Substitutions in a minibinder against Streptomyces pyridoxamine 5'-phosphate oxidase

A methionine sits amid the β-strands that form this site on Streptomyces pyridoxamine 5'-phosphate oxidase, the target of a 69-residue helical minibinder. Every structure and effect here comes from comparing computed models, and none is measured.

Target: MTVQPLPPVPGTRMVELDRRESLRLLMRVSMGRVGFTHQALPVIRPVNHLVNDDGDIVIRTHAGAALLATTSASEVVVYEADQIDEATHTGWSVMVTGTASRVTDPLTLARYRTELTPWINTEMEHVVRIRADFVTGYRLETTAV

Starting binder: GLEDSFEENVRELMDALGMSREDAAKEVREMIDWVRRKFPGKSPEQQEAALRTLVALKAIYLSHLKLFR

Folding the sequences together gives this model.
């Protein structure tokens, strides 16, 4: 490693994305991670997701009881997904912040269970909706100088 | 209340992210309005904690992404 970063000629820059582009990028991947607090402990869980017609995040998780308790405790929930090329350090990251609720409508529940293919097969999963109340997204781009 | 920490939260976004005061203030105002709407029956302490969480998440998350520069 040389004397970096003075001055790295090719670099990257962050370009903030608006809500629409951020949600569109989330639709391009099927996995992310949900973050929440359970009994004062931070918890991060990788999960499969989809983005529904309202722009909210829908996940299947066995941590659903703990995640759903955050709504009763006035707790904020986050969801993050990204796609970053390790070689070029370009790509994007999107963070969704809001509150969680259980999906209970039987027809909707059946559809989401079909569309969400779990990486870990477990019988104790909940289908949870995370409201996309705040969406923050960034693209990492190569500076062409 | 939520307004008591307004300036401190604005300064945190400015310091962490390089946001203009105008942009940071707009974002903190949106967060305050959201907390009031989503948690209207919660104690002032609970509302404050939610606000601090929103501000901290944005500040930490975006600062972390700058490591890929």

That methionine is the target's M95, and binder helix 3 runs across it. Substitutions always refer to the binder. Each variant is built on and compared with the template, the best design so far, which changes only where stated.

1. Q: Does A49K+Y61W+R69L gain or lose predicted affinity? A: It loses a great deal. Binder Y61 hydrogen-bonds to the target's S93 and V94 and lies against M95 and T136, while A49 and R69 make little or no contact. The variant cannot be placed reliably, so no substitution can be singled out.

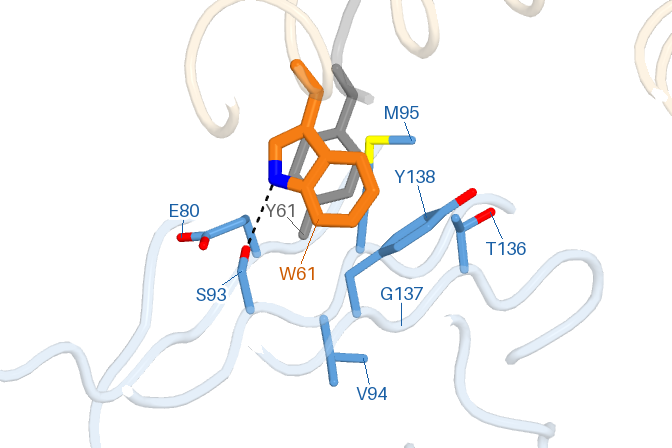
Y61W near target S93, V94, M95 and T136, with the old side chain gray, the new one orange and target residues blue. The close-ups each come from a single predicted structure, whose polar contacts are dashed; the text counts only contacts that most of the models share.

2. Q: Is A49K+K58M a predicted upgrade? A: No, a downgrade. Methionine cannot keep binder K58's salt bridge to target E16, but the variant's position is too uncertain to establish that as the cause.

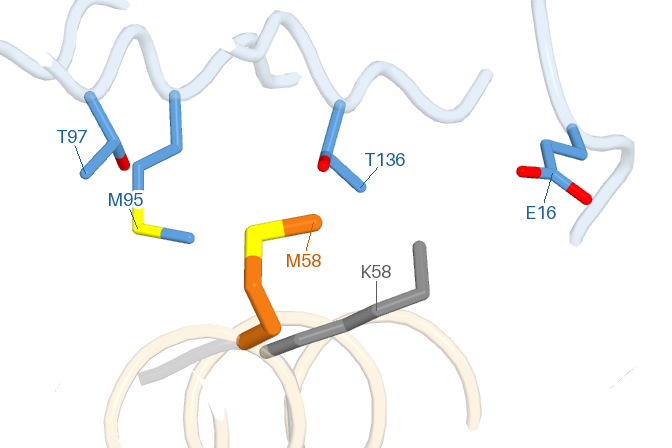
K58M, overlaid on the template's pose, near target E16, M95 and T136.

3. Q: How does K42A+L54M+K58R+R69L affect the modelled bound state? A: It is destabilised. Alanine shortens binder K42, which meets target S72 and S74, while the changes at 54 and 58 are conservative. No dependable arrangement emerges to show which matters.

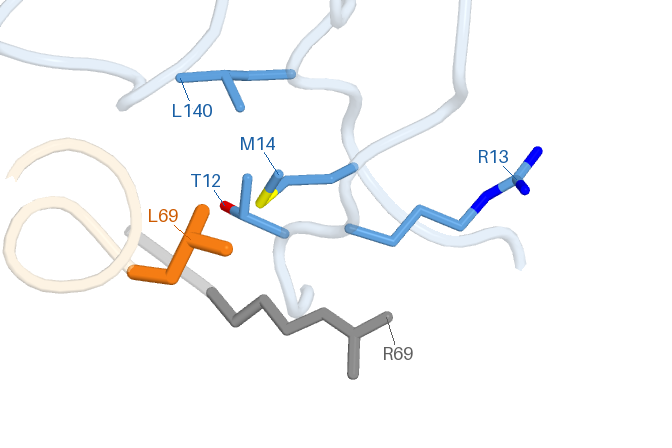
R69L beside target T12, R13 and M14.

4. Q: What is the verdict on F39N+L65W? A: Unfavourable, with weaker predicted binding. Binder F39 rests against target S74 and T99, and L65 against M14, S93 and Y138. Asparagine may offer too little nonpolar surface, or tryptophan too much bulk, though the model is too uncertain to say.

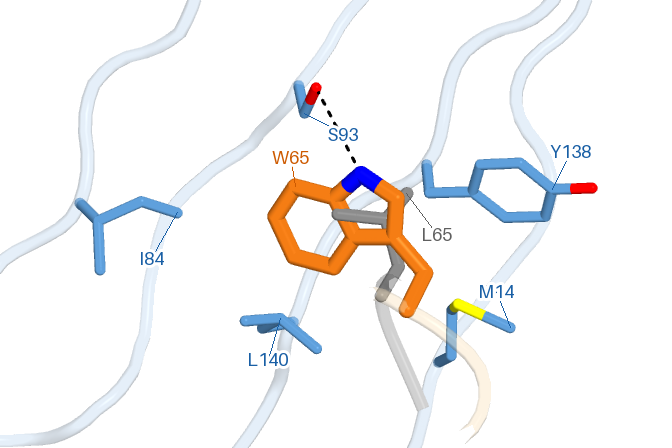
L65W among target M14, S93 and Y138.

5. Q: Does E27R+R69F favour binding in the model? A: It strongly disfavours it. Reversing binder E27's charge should relieve repulsion from target E16, yet the complex becomes unreliable and the contacts offer no explanation.

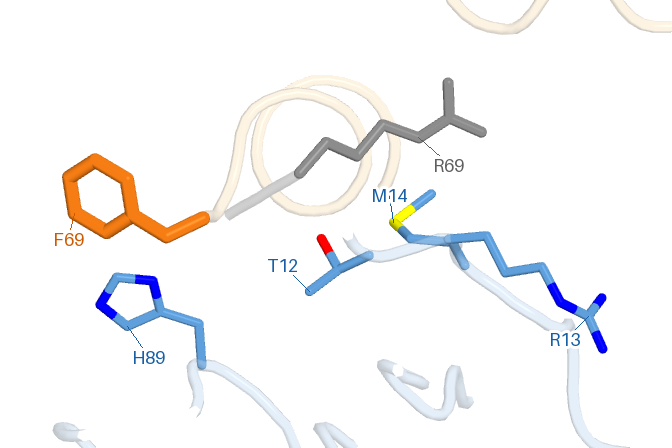
R69F, overlaid on the template's pose, near target T12, R13 and M14.

6. Q: Would L57F+Y61W+R69L hurt binding? A: No, it is predicted to help, and this becomes the template. Binder F57 reaches target G35, F36 and V78, where leucine only grazed the sheet. W61 gives up backbone hydrogen bonds but keeps one to S93 and adds Y138, while L69 settles against T12, R13 and M14. Variant 1 shares the last two substitutions, so the difference lies in adding L57F, omitting A49K, or both.

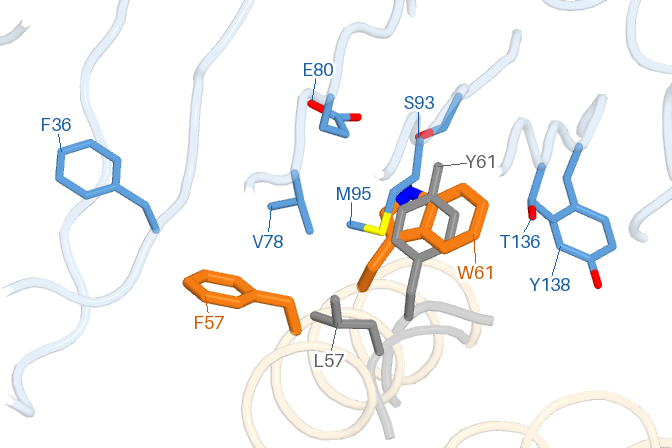
L57F and Y61W against target F36, V78, S93, M95 and Y138.

7. Q: Does N9D+A49K gain or lose predicted affinity? A: It loses affinity. Binder K49 forms a new salt bridge with target E75, and position 9 stays off the interface. The contacts do not explain the loss, but show that a new ion pair guarantees nothing.

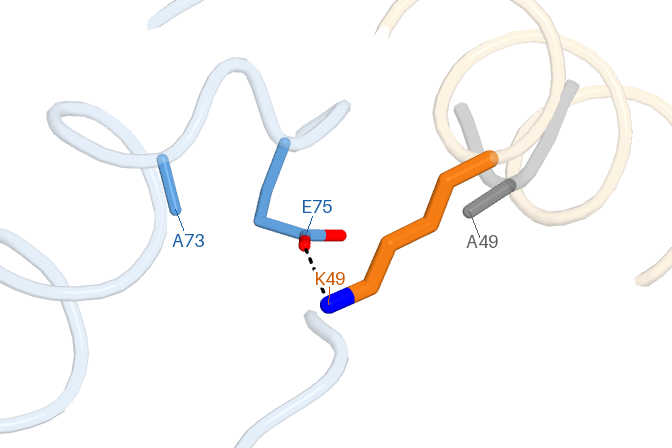
A49K near target A73 and E75.

8. Q: Is M31Y+A49K+L54M+K58M a predicted upgrade? A: Yes, and it becomes the template. Binder Y31 and M54 both engage target F134, and K49 pairs with E75. M58 trades lysine's hydrogen bond to T136 for contact with M95. Fuller coverage of these nonpolar side chains plausibly helps, although A49K+K58M fared worse on the starting design, so context seems to matter.

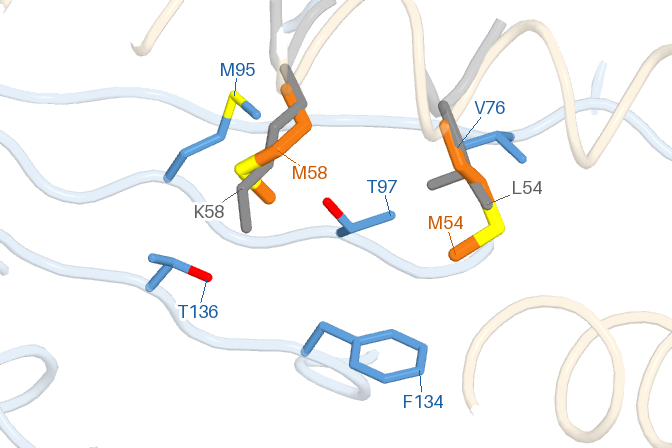
L54M and K58M near target V76, M95, T97 and F134.

9. Q: How does F57Y+K66M+F68M affect the modelled bound state? A: It is destabilised. Binder Y57 keeps target V78 but loses G35 and F36, perhaps because its hydroxyl fits poorly. M68 keeps I84 and a backbone hydrogen bond to H89, but loses the ring's packing with H89 and L140. M66's new contact with M14 apparently cannot compensate.

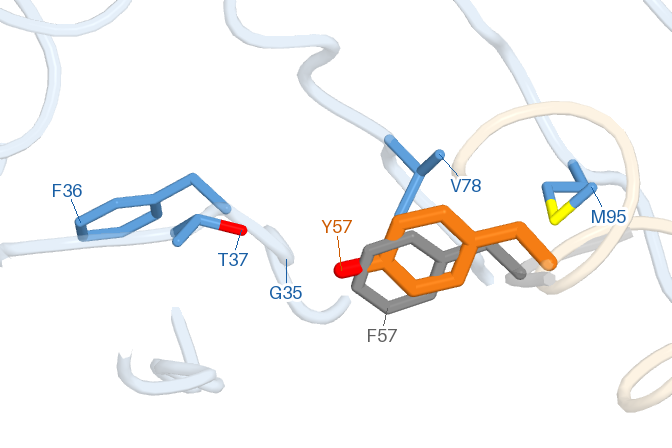
F57Y near target G35, F36 and V78.

10. Q: What is the verdict on E30D+A50G+M54L+L65G? A: Unfavourable, with much weaker predicted binding and no trustworthy placement. Glycine removes the binder's L65 side chain from target M14, S93 and Y138, and two glycines may loosen helix 3. Position 54 also reverts to leucine, so the causes cannot be separated.

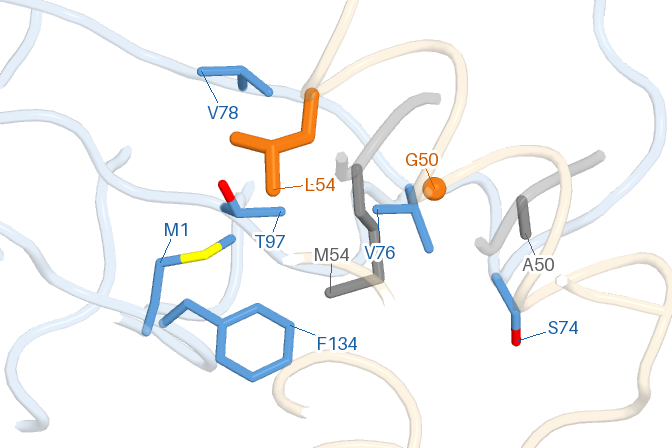
M54L and A50G near target S74, V76, T97 and F134.

11. Q: Does N9D+K42R+K49A+L69R favour binding in the model? A: It disfavours it. Binder A49 loses the salt bridge to target E75, and R42 leaves S74. R69 gains a backbone hydrogen bond to T12 but packs only with M14, which suggests leucine covers this strand better.

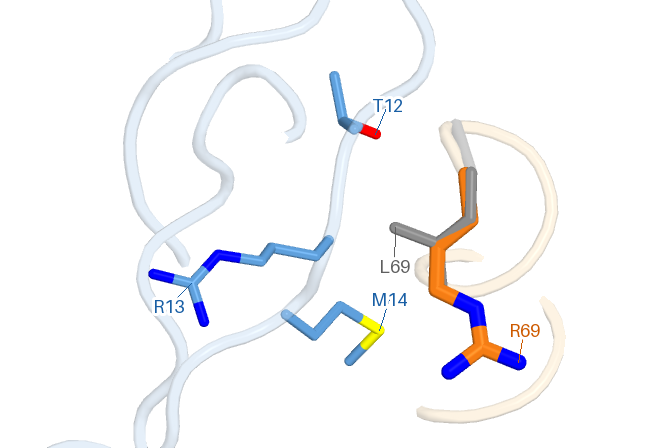
L69R beside target T12, R13 and M14.

12. Q: Would Q46H+A50W+F57M+F68M hurt binding? A: Yes, it is predicted to hurt badly. Binder W50 reaches target E75 and V76, while H46 touches nothing steadily. M57 loses G35 and F36, and M68 loses packing with H89 and L140. As in variant 9, replacing both phenylalanines probably costs surface that their flat rings covered.

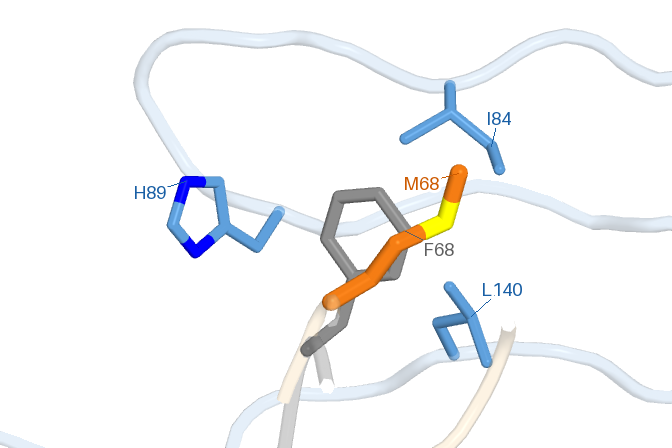
F68M among target I84, H89 and L140.

13. Q: Does F39L+K49N+A50S gain or lose predicted affinity? A: Neither; it is about conserved. Binder L39 loses target T99 and N49 loses E75, while S50 meets V76, T53 hydrogen-bonds to T37 and F57 reaches I44. The gains may offset the losses, and the salt bridge appears dispensable.

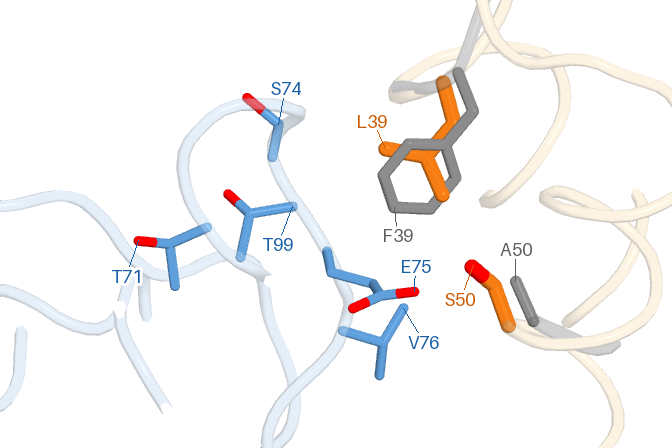
F39L and A50S near target S74, V76 and T99.

14. Q: Is L17K+E30D a predicted upgrade? A: Yes, and it is carried forward. Binder K17 only brushes target E16, T136 and Y138, and D30 remains marginal to F134. Attraction between K17 and E16 is conceivable, but no salt bridge appears and the contacts leave the gain unexplained.

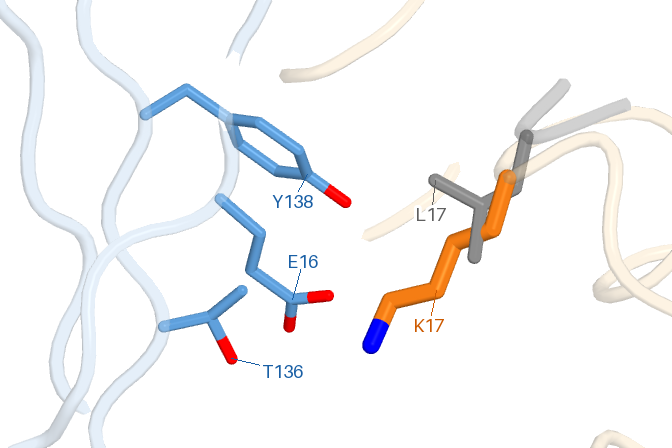
L17K near target E16, T136 and Y138.

15. Q: How does Y31E+K38R+K49R affect the modelled bound state? A: It is greatly destabilised. The arginines keep the charges that pair with target D133 and E75, whereas E31 replaces a ring against F134 with an acid. That mismatch is a reasonable suspect, but the pose is too doubtful to confirm it.

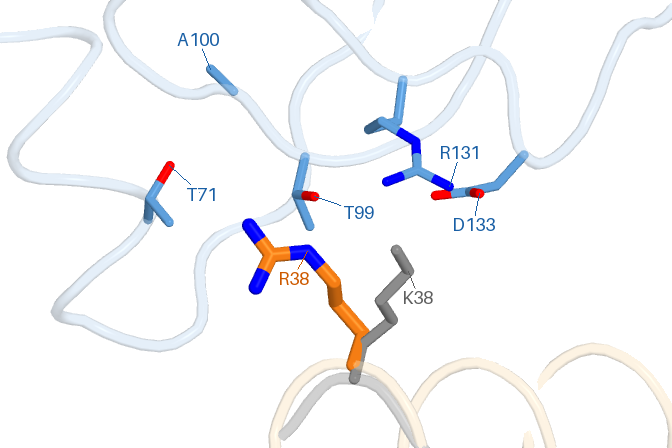
K38R, overlaid on the template's pose, near target T99, R131 and D133.

16. Q: What is the verdict on K17G+D30E+A56L+H64F? A: Favourable: predicted binding improves, making this the template. Binder L56 meets target P42 and F64 meets I84, both from positions that had no steady contact. G17 touches nothing and E30 stays peripheral. The added hydrophobic contacts probably outweigh the hydrogen bonds that binder W34 and K42 lose.

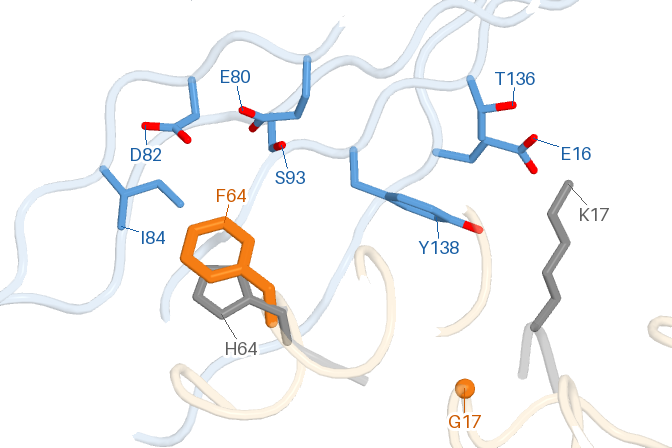
H64F near target D82 and I84, and K17G near E16 and Y138.

17. Q: Does K38I+A50F+F64R+L65E favour binding in the model? A: It strongly disfavours it. Binder I38 cannot pair with target D133, F50 adds bulk beside V76, and charges replace the side chains facing I84, M14 and Y138. Burying charge is probably costly, though no reliable complex is available to check.

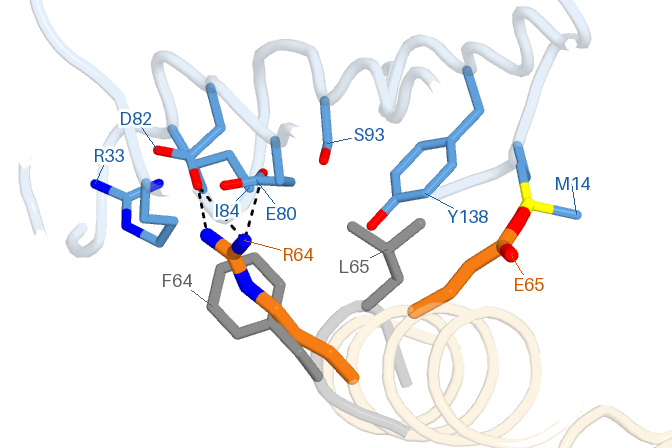
F64R and L65E near target M14, D82, I84 and Y138.

18. Q: Would K49R+M54K+L56K+L67F hurt binding? A: Yes, severely, by prediction, and the binder's placement becomes uncertain. Lysines replace binder M54, which lies over target V76, T97 and F134, and L56, which covers P42. These largely nonpolar patches probably suit charge poorly. R49 keeps its charge, and position 67 only skims H89.

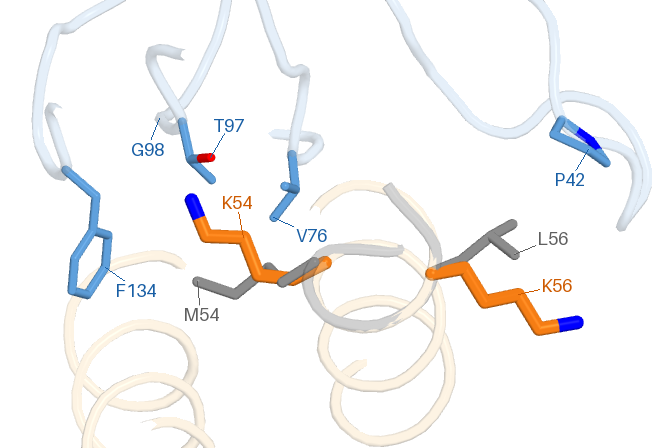
M54K and L56K, overlaid on the template's pose, near target P42, V76 and F134.

19. Q: Does M58L+F64Y gain or lose predicted affinity? A: Neither; it stays about level, and the template stands. Binder L58 still touches target M95. Y64 keeps I84 and adds a hydrogen bond to D82, whose benefit may be cancelled by the cost of displacing water.

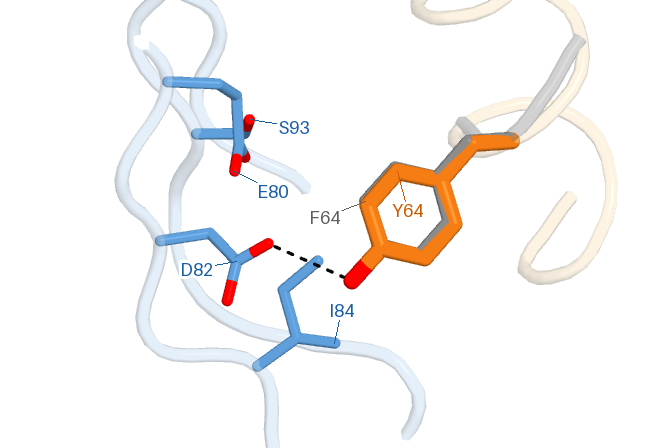
F64Y near target D82 and I84.

Variant 16 is the best overall, with a confidently modelled interface and predicted binding far better than the starting design's.

Final binder: GLEDSFEENVRELMDAGGMSREDAAKEVREYIDWVRRKFPGKSPEQQEKALRTMVLFMAIWLSFLKLFL

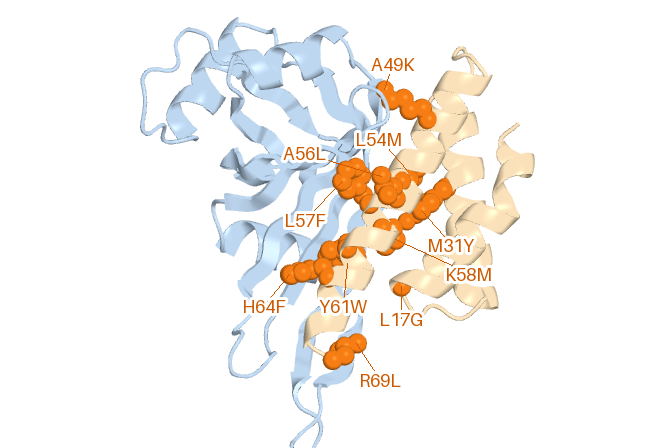
The final complex, with the target pale blue, the binder pale orange and side chains that differ from the start as orange spheres.

The predictions favour a long hydrophobic face laid across the target's strands, although no substitution was tried alone. At its centre, binder F57 covers target G35, F36, P42, I44 and V78, and W61 spans S93 to M95, T136 and Y138. Methionine or leucine at 58 meets M95. Binder Y31, W34 and M54 gather around target F134, with the last two also covering V76, and L56 adds P42.

Towards the binder's C-terminus, the models favour phenylalanine or tyrosine at 64 against target I84, leucine at 65 and 69 around M14, and phenylalanine at 68 against I84, H89 and L140. Polar contacts lie around the edge: binder K38 with target D133, T53 with T37, and the apparently replaceable K49 with E75.

The predictions argue against replacing F57 and F68 together, placing charges at 31, 54, 56, 64 or 65, putting glycines into helix 3, and counting on an extra salt bridge or hydrogen bond to improve a design.